Target, a universal stress protein from an unclassified Haladaptatus (possibly a single domain of it): MRILVAIDSSECSFTALSYALDLYEMGGVELDVVHVTDFKTDATEALVAKAREMLADAGIDTEPEVVTNLGLDTPKASVRVGQRIVELATERGADQIVVGRHGETGMLEKIILGSTSETVVKGAEIPVTVIPA

Starting nanobody: QVQLQESGGGSVQAGGSLKLSCAASGRTISTFSIGWFRQAPGQDREFVATISKSGRTYYADSVKGRFTISRDNAKNTGYLQMNSLKPEDTAVYYCAALGVNEEDGSWDIVYWGQGTQVTVSS

Here is the predicted structure of the unmutated complex.
Amino acid sequence: MRILVAIDSSECSFTALSYALDLYEMGGVELDVVHVTDFKTDATEALVAKAREMLADAGIDTEPEVVTNLGLDTPKASVRVGQRIVELATERGADQIVVGRHGETGMLEKIILGSTSETVVKGAEIPVTVIPA
Amino acid sequence: QVQLQESGGGSVQAGGSLKLSCAASGRTISTFSIGWFRQAPGQDREFVATISKSGRTYYADSVKGRFTISRDNAKNTGYLQMNSLKPEDTAVYYCAALGVNEEDGSWDIVYWGQGTQVTVSS
Repeated sequence: MRILVAIDSSECSFTALSYALDLYEMGGVELDVVHVTDFKTDATEALVAKAREMLADAGIDTEPEVVTNLGLDTPKASVRVGQRIVELATERGADQIVVGRHGETGMLEKIILGSTSETVVKGAEIPVTVIPA
Repeated sequence: QVQLQESGGGSVQAGGSLKLSCAASGRTISTFSIGWFRQAPGQDREFVATISKSGRTYYADSVKGRFTISRDNAKNTGYLQMNSLKPEDTAVYYCAALGVNEEDGSWDIVYWGQGTQVTVSS
């Protein structure tokens, strides 16, 4: 089983990575850990370092992959990122996508899913596991 | 509404320099981040550089150290200084007004400029 885990700086996404690592340790799982973004920042370096540490603790020697060069036909960032996650899952033959529910829940908004996770759920043709914080 | 017009493109030999300008009209650009993007023939449009409202800058790895983005809010204009130009920098360059701060490496694109051609010969 191949699982694509998409992370960002949110607490939910690192809980999602932890969930996927628990599955990996039970056996029969390969992990692709990706961060999908329009461009790299200092925050990108920090999240990659944190994910690398979690992977190393599980005995996984690979780096989280930072994926850029997103299609710009869609002006909303969250939609572009979600669309790219779905494309990556197909390109890599993933059997499941694992994502965090969202980074923040607005008090004025009753959203179960953040915009990126919503795009992934709507676009994916494989199981999507959405992890709360 | 904001309208964006790029200028300063042209032909230059490898190792040369160009400075692009992005003049905004209609409303002030000061409430937006400014981005520069480029598109070579047969390729997708790609990120080059961005400057935030407060002046924080980010660059694509391929241009870091060679290109410098800046802005002059009093002139309602953004700039891209391009040094040590290479043939692979040949593209149509677009400026963009970027909405809502995406400090984690993402942005919403609110307005596109019309583009200016940059050609770098060997």

Residues are numbered sequentially along each chain, without an antibody numbering scheme. The structures and the changes in binding described here are all predictions, with no measurement behind them.

The site is built mostly from target loops, one stretch running from Thr37 to Thr41 and another from Leu72 to the helix bearing Ala77 and Arg80. The nanobody's CDR3 lies along both. Its Asp104, Gly105 and Trp107 use their backbones to hydrogen-bond with target Thr37, Asp38, Phe39 and Arg80, its Asp108 forms a salt bridge with target Lys76, and its Ile109 pairs backbones with target Pro75. The target also presents two hydrophobic side chains: Phe39, met by the nanobody's Phe47, Thr50, Tyr58 and Trp107, and Leu72, met by its Phe37, Arg45, Ile109 and Trp112.

Each round changes the best design so far, called the incumbent, and is judged against it. All changes are in the nanobody.

Round 1 changes Thr50 to Leu in CDR2, and predicted affinity rises. Both residues rest against target Phe39, but leucine is larger and has no hydroxyl, which probably makes it a better neighbor for an aromatic ring. The interface also shifts elsewhere: nanobody Glu102 and Asp104 gain hydrogen bonds to target Thr41 and Ser9, respectively, while the framework's Phe47 and Trp112 lose their contacts. Leu50 is carried forward.

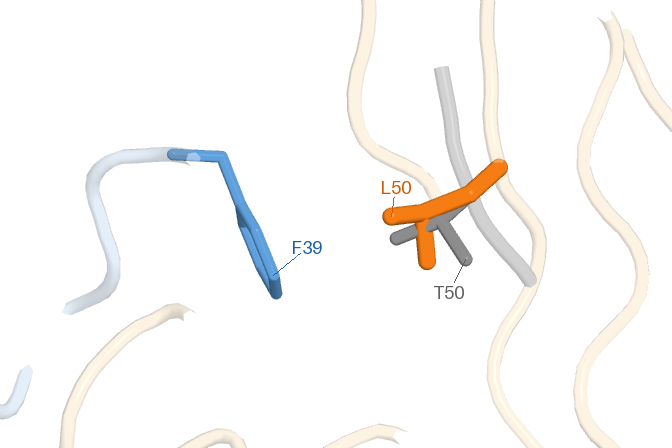
Thr50 to Leu beside target Phe39, with the old side chain in gray, the new one in orange and the target in blue. In every panel, a dashed line is a polar contact in that particular model; some don't hold up in repeat predictions, and the text doesn't count them.

Round 2 changes Trp107 to Val in CDR3, and the variant is far less likely to bind, by the model. Valine keeps the backbone hydrogen bonds to target Asp38 and Arg80 and still touches Asp38 and Phe39, but it no longer reaches Leu72. Nanobody Asp104 also lets go of target Ser9. The position seems to need a side chain big enough to span Phe39 and Leu72, so Trp107 stays.

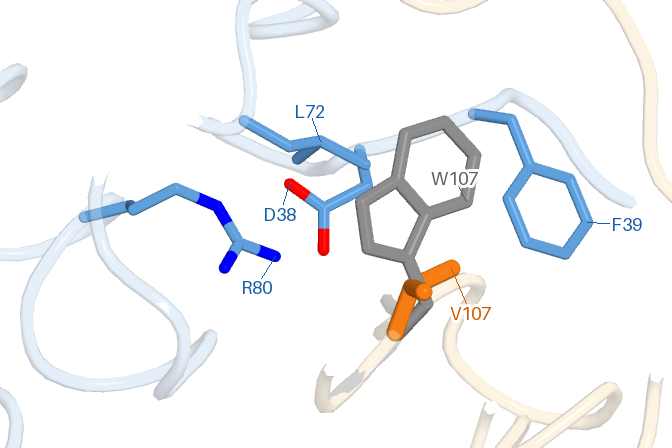
Trp107 to Val, with target Asp38, Phe39, Leu72 and Arg80.

Round 3 pairs Gly105 to Asn with Ser106 to Leu, giving a poorer predicted binder. Locally, both residues add contacts. Asparagine keeps glycine's backbone bonds and forms new hydrogen bonds to target Phe39, Thr41 and Thr44, while leucine settles against target Thr37, Asp38, Ala77 and Val81 where serine only grazed the surface. However, the nanobody's Glu102, Asp104 and Trp107 each give up a contact. The loop may be shifting to make room, and neither change is kept.

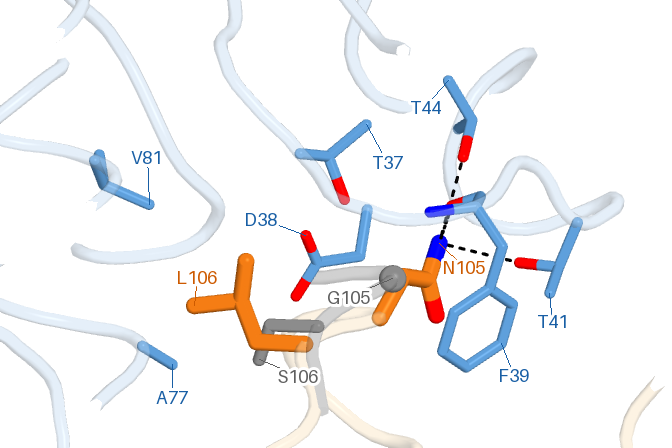
Gly105 to Asn and Ser106 to Leu, with target Thr37, Asp38, Phe39, Thr41, Thr44, Ala77 and Val81.

In round 4, Glu103 goes to Leu and Ile109 to Lys, and predicted affinity falls sharply. The model can no longer place the nanobody reliably, so there are no new contacts to read. Glu103 had hardly engaged the target, whereas Ile109 lay against target Pro75 and paired with its backbone. A charged lysine in that nonpolar spot is the likelier cause, though this round cannot separate the two. The incumbent stands.

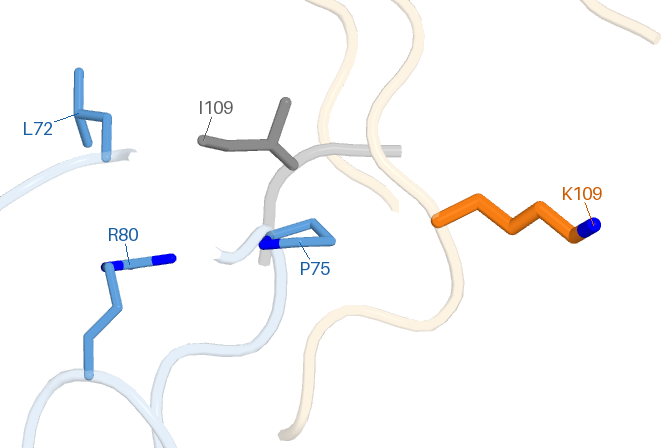
Ile109 to Lys, overlaid on the earlier design's pose, with target Leu72, Pro75 and Arg80.

Round 5 tries Val100 to Met and Ile109 to Val, a combination expected to hurt. Methionine touches target Phe39 as valine did, and the new Val109 keeps both the backbone pairing and the contact with target Pro75. The contacts therefore do not explain the loss, and both changes are dropped.

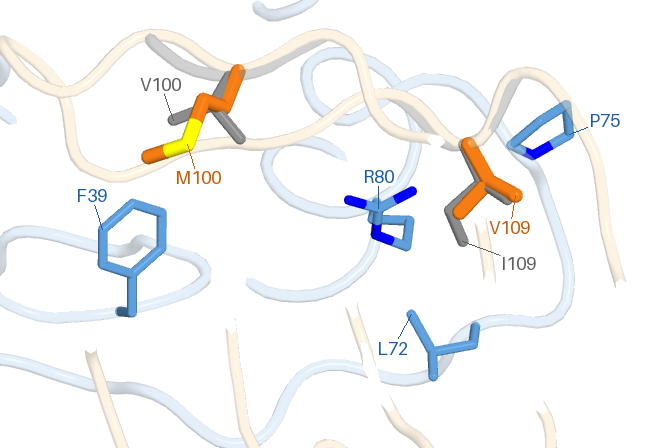
Ile109 to Val and Val100 to Met, with target Phe39, Leu72, Pro75 and Arg80.

Round 6 changes Gly105 to Thr and Trp107 to Asn, which is predicted to be strongly deleterious. No dependable binding arrangement emerges. Threonine puts a branched side chain where the loop runs close along target Thr37 to Phe39, and asparagine replaces a broad ring with a small polar group. Either could account for the result, and the incumbent is unchanged.

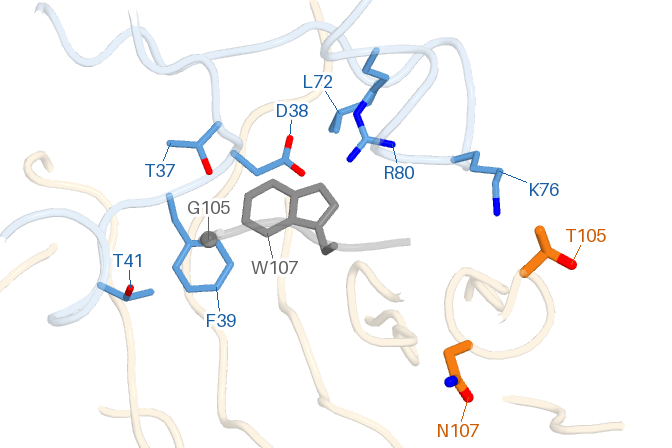
Trp107 to Asn and Gly105 to Thr, overlaid on the earlier pose, with target Thr37, Asp38, Phe39, Leu72 and Arg80.

Round 7 combines Ser106 to Ile with Trp107 to Tyr, and the result is a better predicted binder. Isoleucine makes a nonpolar contact with target Ala77, which serine had only brushed. Tyrosine retains the backbone bonds and the reach across target Asp38, Phe39 and Leu72, and it also lies against Arg80, whose flat charged group suits an aromatic neighbor. Nanobody Phe47 returns to target Phe39 as well. The credit cannot be divided, and Ile106 and Tyr107 both join Leu50 in the incumbent.

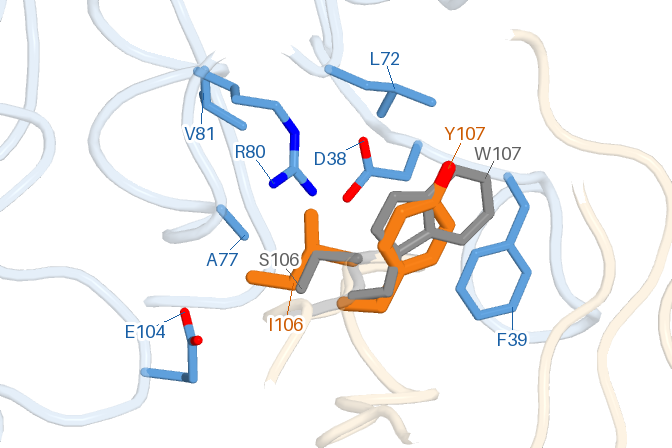
Trp107 to Tyr and Ser106 to Ile, with target Asp38, Phe39, Leu72, Ala77 and Arg80.

With Gly105 to Tyr and Asp108 to Gln in round 8, predicted affinity falls steeply. The model finds no convincing complex. Tyrosine may be too bulky for the close backbone approach at 105, while glutamine removes the negative charge beside target Lys76 and may disturb the hydrogen bond that aspartate made to the backbone of target Ala77. Neither is retained.

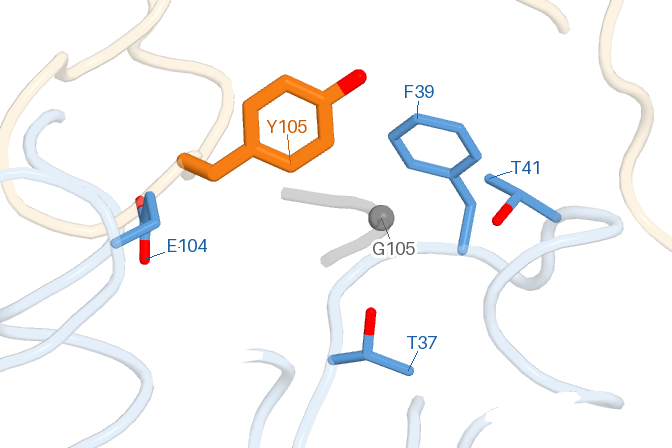
Gly105 to Tyr, overlaid on the earlier pose, with target Thr37, Phe39, Thr41 and Glu104.

Round 9 takes Ile106 to Asn and Asp108 to Ala, and the variant is much less likely to bind, by the model. Its position on the target becomes uncertain. Both original residues engaged target Ala77, one through nonpolar contact and the other through a hydrogen bond. Making the first polar and trimming the second to a methyl group plausibly loosens this side of the loop. The incumbent remains.

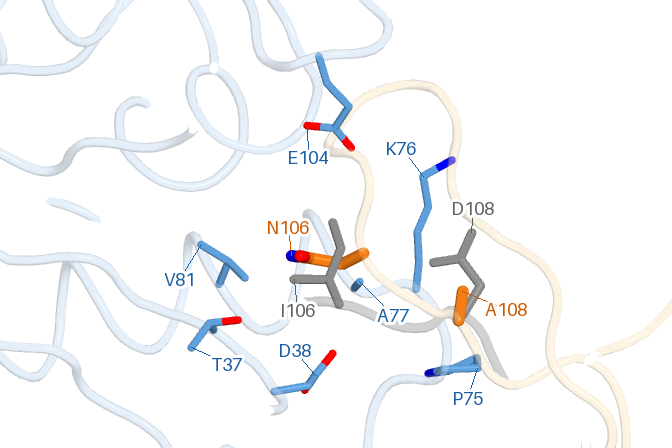
Ile106 to Asn and Asp108 to Ala, overlaid on the earlier pose, with target Pro75, Lys76, Ala77 and Val81.

Round 10 changes only Gly105 to Pro, and this is expected to hurt badly. The model cannot settle on a bound structure. Glycine's backbone had bonded to target Thr37, Asp38 and Phe39, and proline both lacks an amide hydrogen and restricts the backbone's shape. Since asparagine, threonine and tyrosine also appeared only in poorer predicted binders, the position probably favors glycine's small size and flexibility. Gly105 stays.

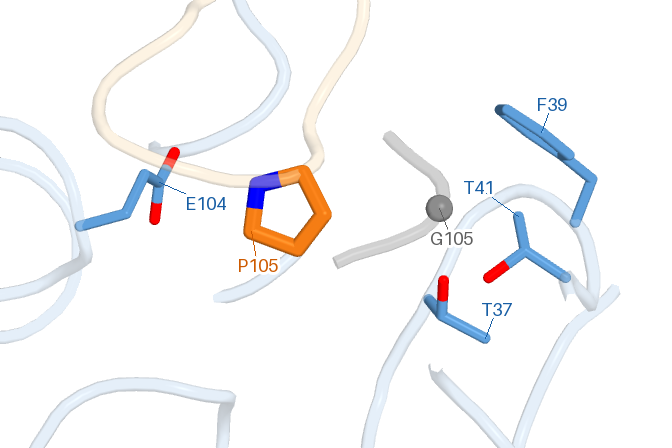
Gly105 to Pro, overlaid on the earlier pose, with target Thr37, Phe39, Thr41 and Glu104.

Round 11 changes Glu102 to Arg and Asp108 to Gln, yielding a far poorer predicted binder. Again there is no trustworthy complex to inspect. Glu102 bonded to target Thr41 through its backbone, which arginine could in principle also do, although the charge is reversed. The loss of Asp108 is shared with rounds 8 and 9, which casts suspicion on it without isolating it. Both changes are discarded.

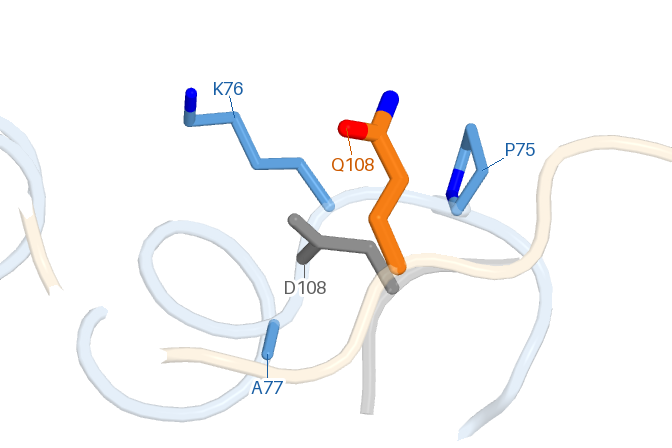
Asp108 to Gln, overlaid on the earlier pose, with target Pro75, Lys76 and Ala77.

In round 12, Asp104 becomes Lys and Tyr107 becomes His, and the pair is predicted to be highly deleterious. Aspartate had sat near the like charges of target Asp8 and Glu104, so lysine looks sensible, and it does touch that glutamate, but the hydrogen bonds to target Ser9 disappear. Histidine gains a hydrogen bond to target Arg80 yet, like valine earlier, falls short of Leu72. Nanobody Asp108 also loses contact with target Lys76. The result fits a need for a large ring at 107, though lysine may contribute, and the incumbent holds.

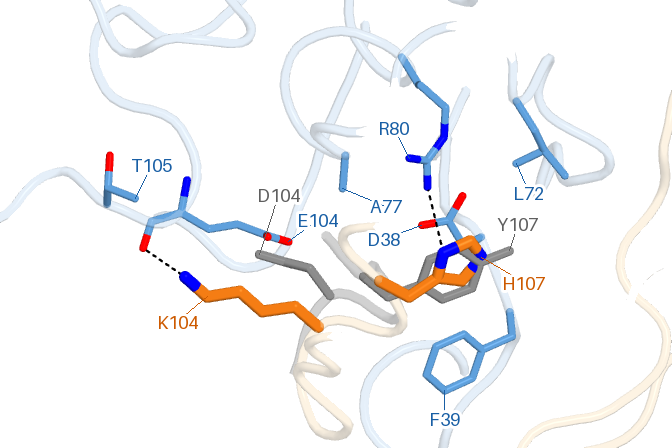
Tyr107 to His and Asp104 to Lys, with target Asp38, Phe39, Leu72, Arg80 and Glu104.

Round 13 makes the changes Val100 to Ala and Glu102 to Thr, and predicted affinity falls a long way. Alanine loses valine's contact with target Phe39, and threonine only skims that ring, without the backbone bond to target Thr41. Nanobody Asp104 loses bonds to target Ser9 and Thr37 too. New contacts with target Leu72 from nanobody Ile109 and Trp112 apparently cannot make up for a loop that has slipped, and the variant is set aside.

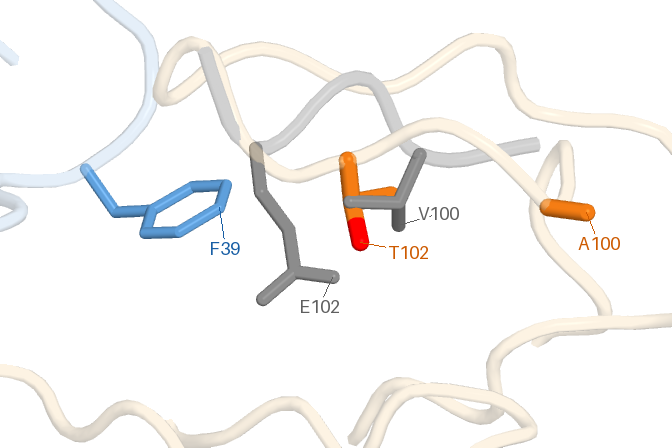
Glu102 to Thr and Val100 to Ala beside target Phe39, with the old binder laid onto the new pose.

Round 14 changes both Asp104 and Asp108 to Ser, leaving a design that is far less likely to bind, by the model. No reliable placement is found. The first aspartate had bonded to target Ser9 and the second had engaged target Lys76 and Ala77, so two sets of polar contacts are at stake together. The incumbent keeps both.

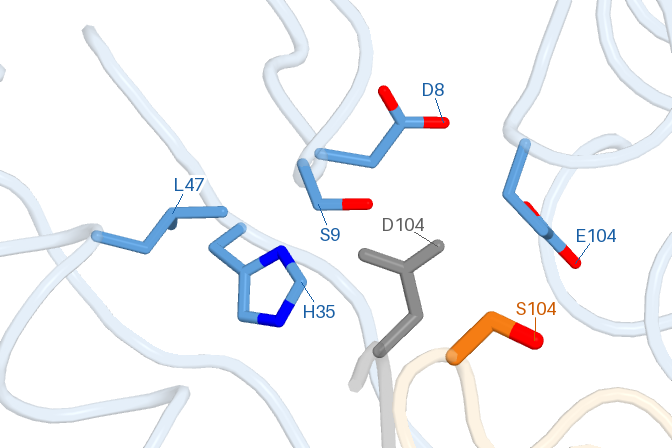
Asp104 to Ser, overlaid on the earlier pose, with target Asp8, Ser9, His35 and Glu104.

Round 15 changes Asp104 to His, which is predicted to be neutral. Histidine keeps the backbone bond to target Thr37, touches target Glu104 and gives up the bonds to target Ser9. Losing those bonds may be offset by removing a negative charge from acidic surroundings. With no clear gain, Asp104 stays.

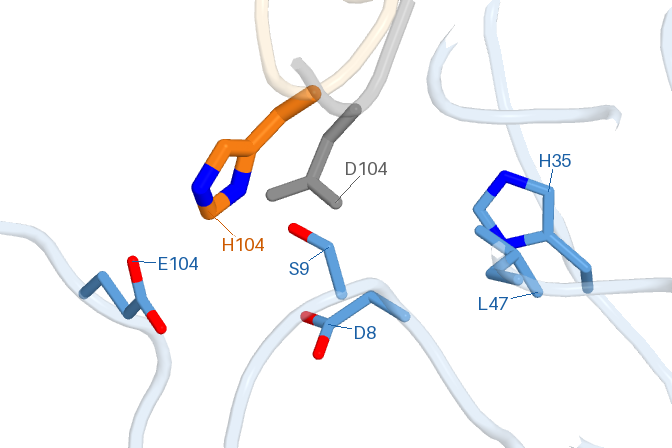
Asp104 to His, with target Asp8, Ser9, His35 and Glu104.

Round 16 pairs Asp104 to Ser with Ile106 to Leu, and predicted affinity is about unchanged. Serine preserves the backbone bond to target Thr37, while leucine touches target Thr37 and Asp38 as well as Ala77. The incumbent stays, but the comparison is useful. If Ser104 and Leu106 are tolerated here, then Ser108 was probably the trouble in round 14, and Asn105 in round 3.

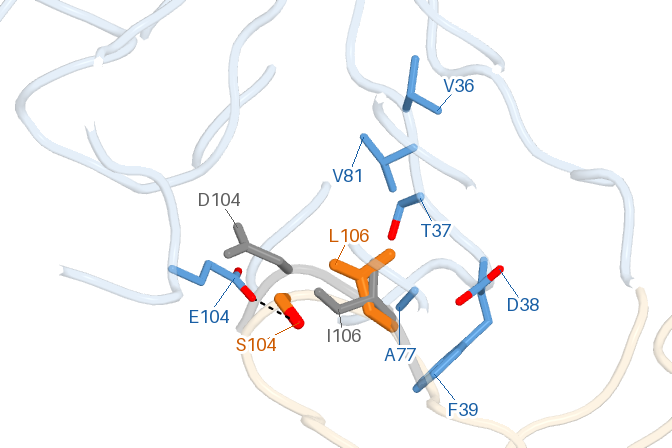
Asp104 to Ser and Ile106 to Leu, with target Thr37, Asp38, Ala77 and Glu104.

Round 17 changes Gly99 to Glu and Glu103 to Leu, and the variant is more likely to bind, by the model. Position 99 has no lasting contact with the target before or after, so the contacts cannot explain any part it plays. Leu103 rests against target Glu104, where the old glutamate hardly touched the surface, and shedding a negative charge near this acidic patch may help. Neither change is isolated, but the presence of Leu103 here points further to Lys109 as the problem in round 4. Both changes enter the incumbent.

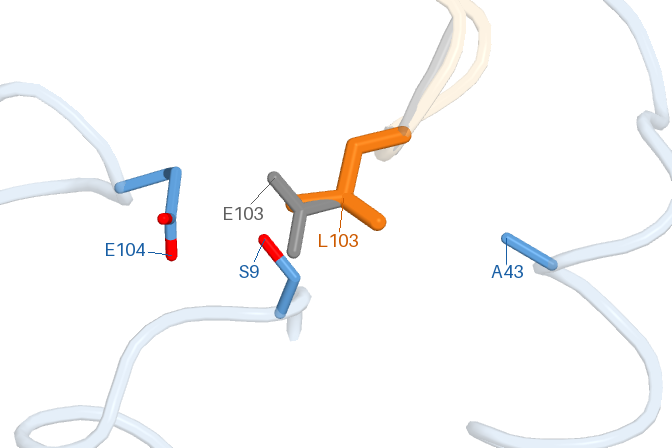
Glu103 to Leu, with target Ser9, Ala43 and Glu104.

Round 18 changes Arg56 to His in CDR2, and this is expected neither to help nor to hurt. Arginine formed a salt bridge with target Asp42, while histidine makes no persistent contact. The bridge seems to contribute little, as is common for charge pairs exposed to water. Arg56 is retained.

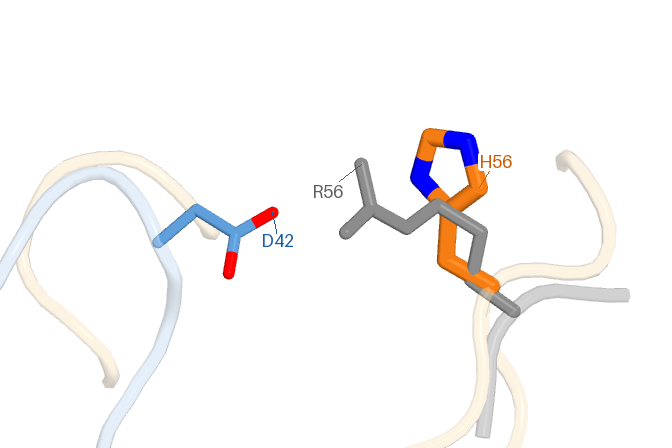
Arg56 to His beside target Asp42.

The best design overall is the one from round 17, carrying Leu50, Glu99, Leu103, Ile106 and Tyr107. It is a far better predicted binder than the starting nanobody, and its interface is modelled with confidence.

Final nanobody: QVQLQESGGGSVQAGGSLKLSCAASGRTISTFSIGWFRQAPGQDREFVALISKSGRTYYADSVKGRFTISRDNAKNTGYLQMNSLKPEDTAVYYCAALEVNELDGIYDIVYWGQGTQVTVSS

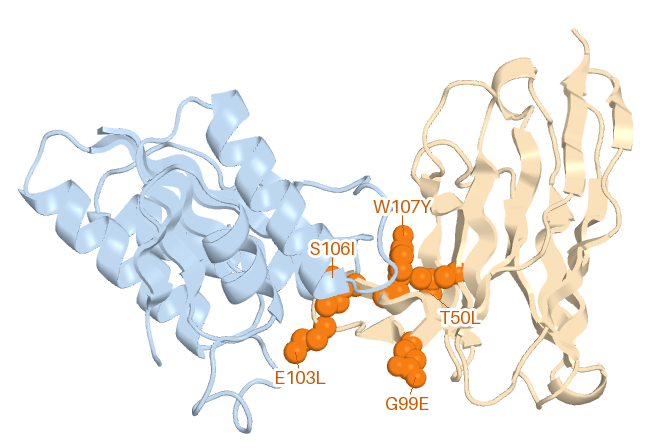
The final complex, with the target in pale blue, the nanobody in pale orange and the side chains that differ from the start as orange spheres.

For this target, the predictions favor a CDR3 whose backbone runs closely along target Thr37 to Phe39, with glycine at 105 to permit that approach. They favor a large aromatic at 107, tyrosine or tryptophan, reaching both target Phe39 and Leu72. Hydrophobic side chains suit the surrounding positions: leucine at 50 and valine at 100 against target Phe39, isoleucine or leucine at 106 against target Ala77, and isoleucine at 109 against target Pro75. Aspartate at 108, facing target Lys76 and Ala77, is worth keeping, since every variant without it was a far poorer predicted binder, though it was never changed alone. Leu103 and Glu99 are supported as a pair, and positions 56 and 104 allow some latitude.

The predictions argue against replacing Gly105, putting a smaller side chain at 107, introducing lysine at 109, or altering Val100 and Glu102 together. They also caution against adding local contacts at the expense of those the rest of the loop already makes.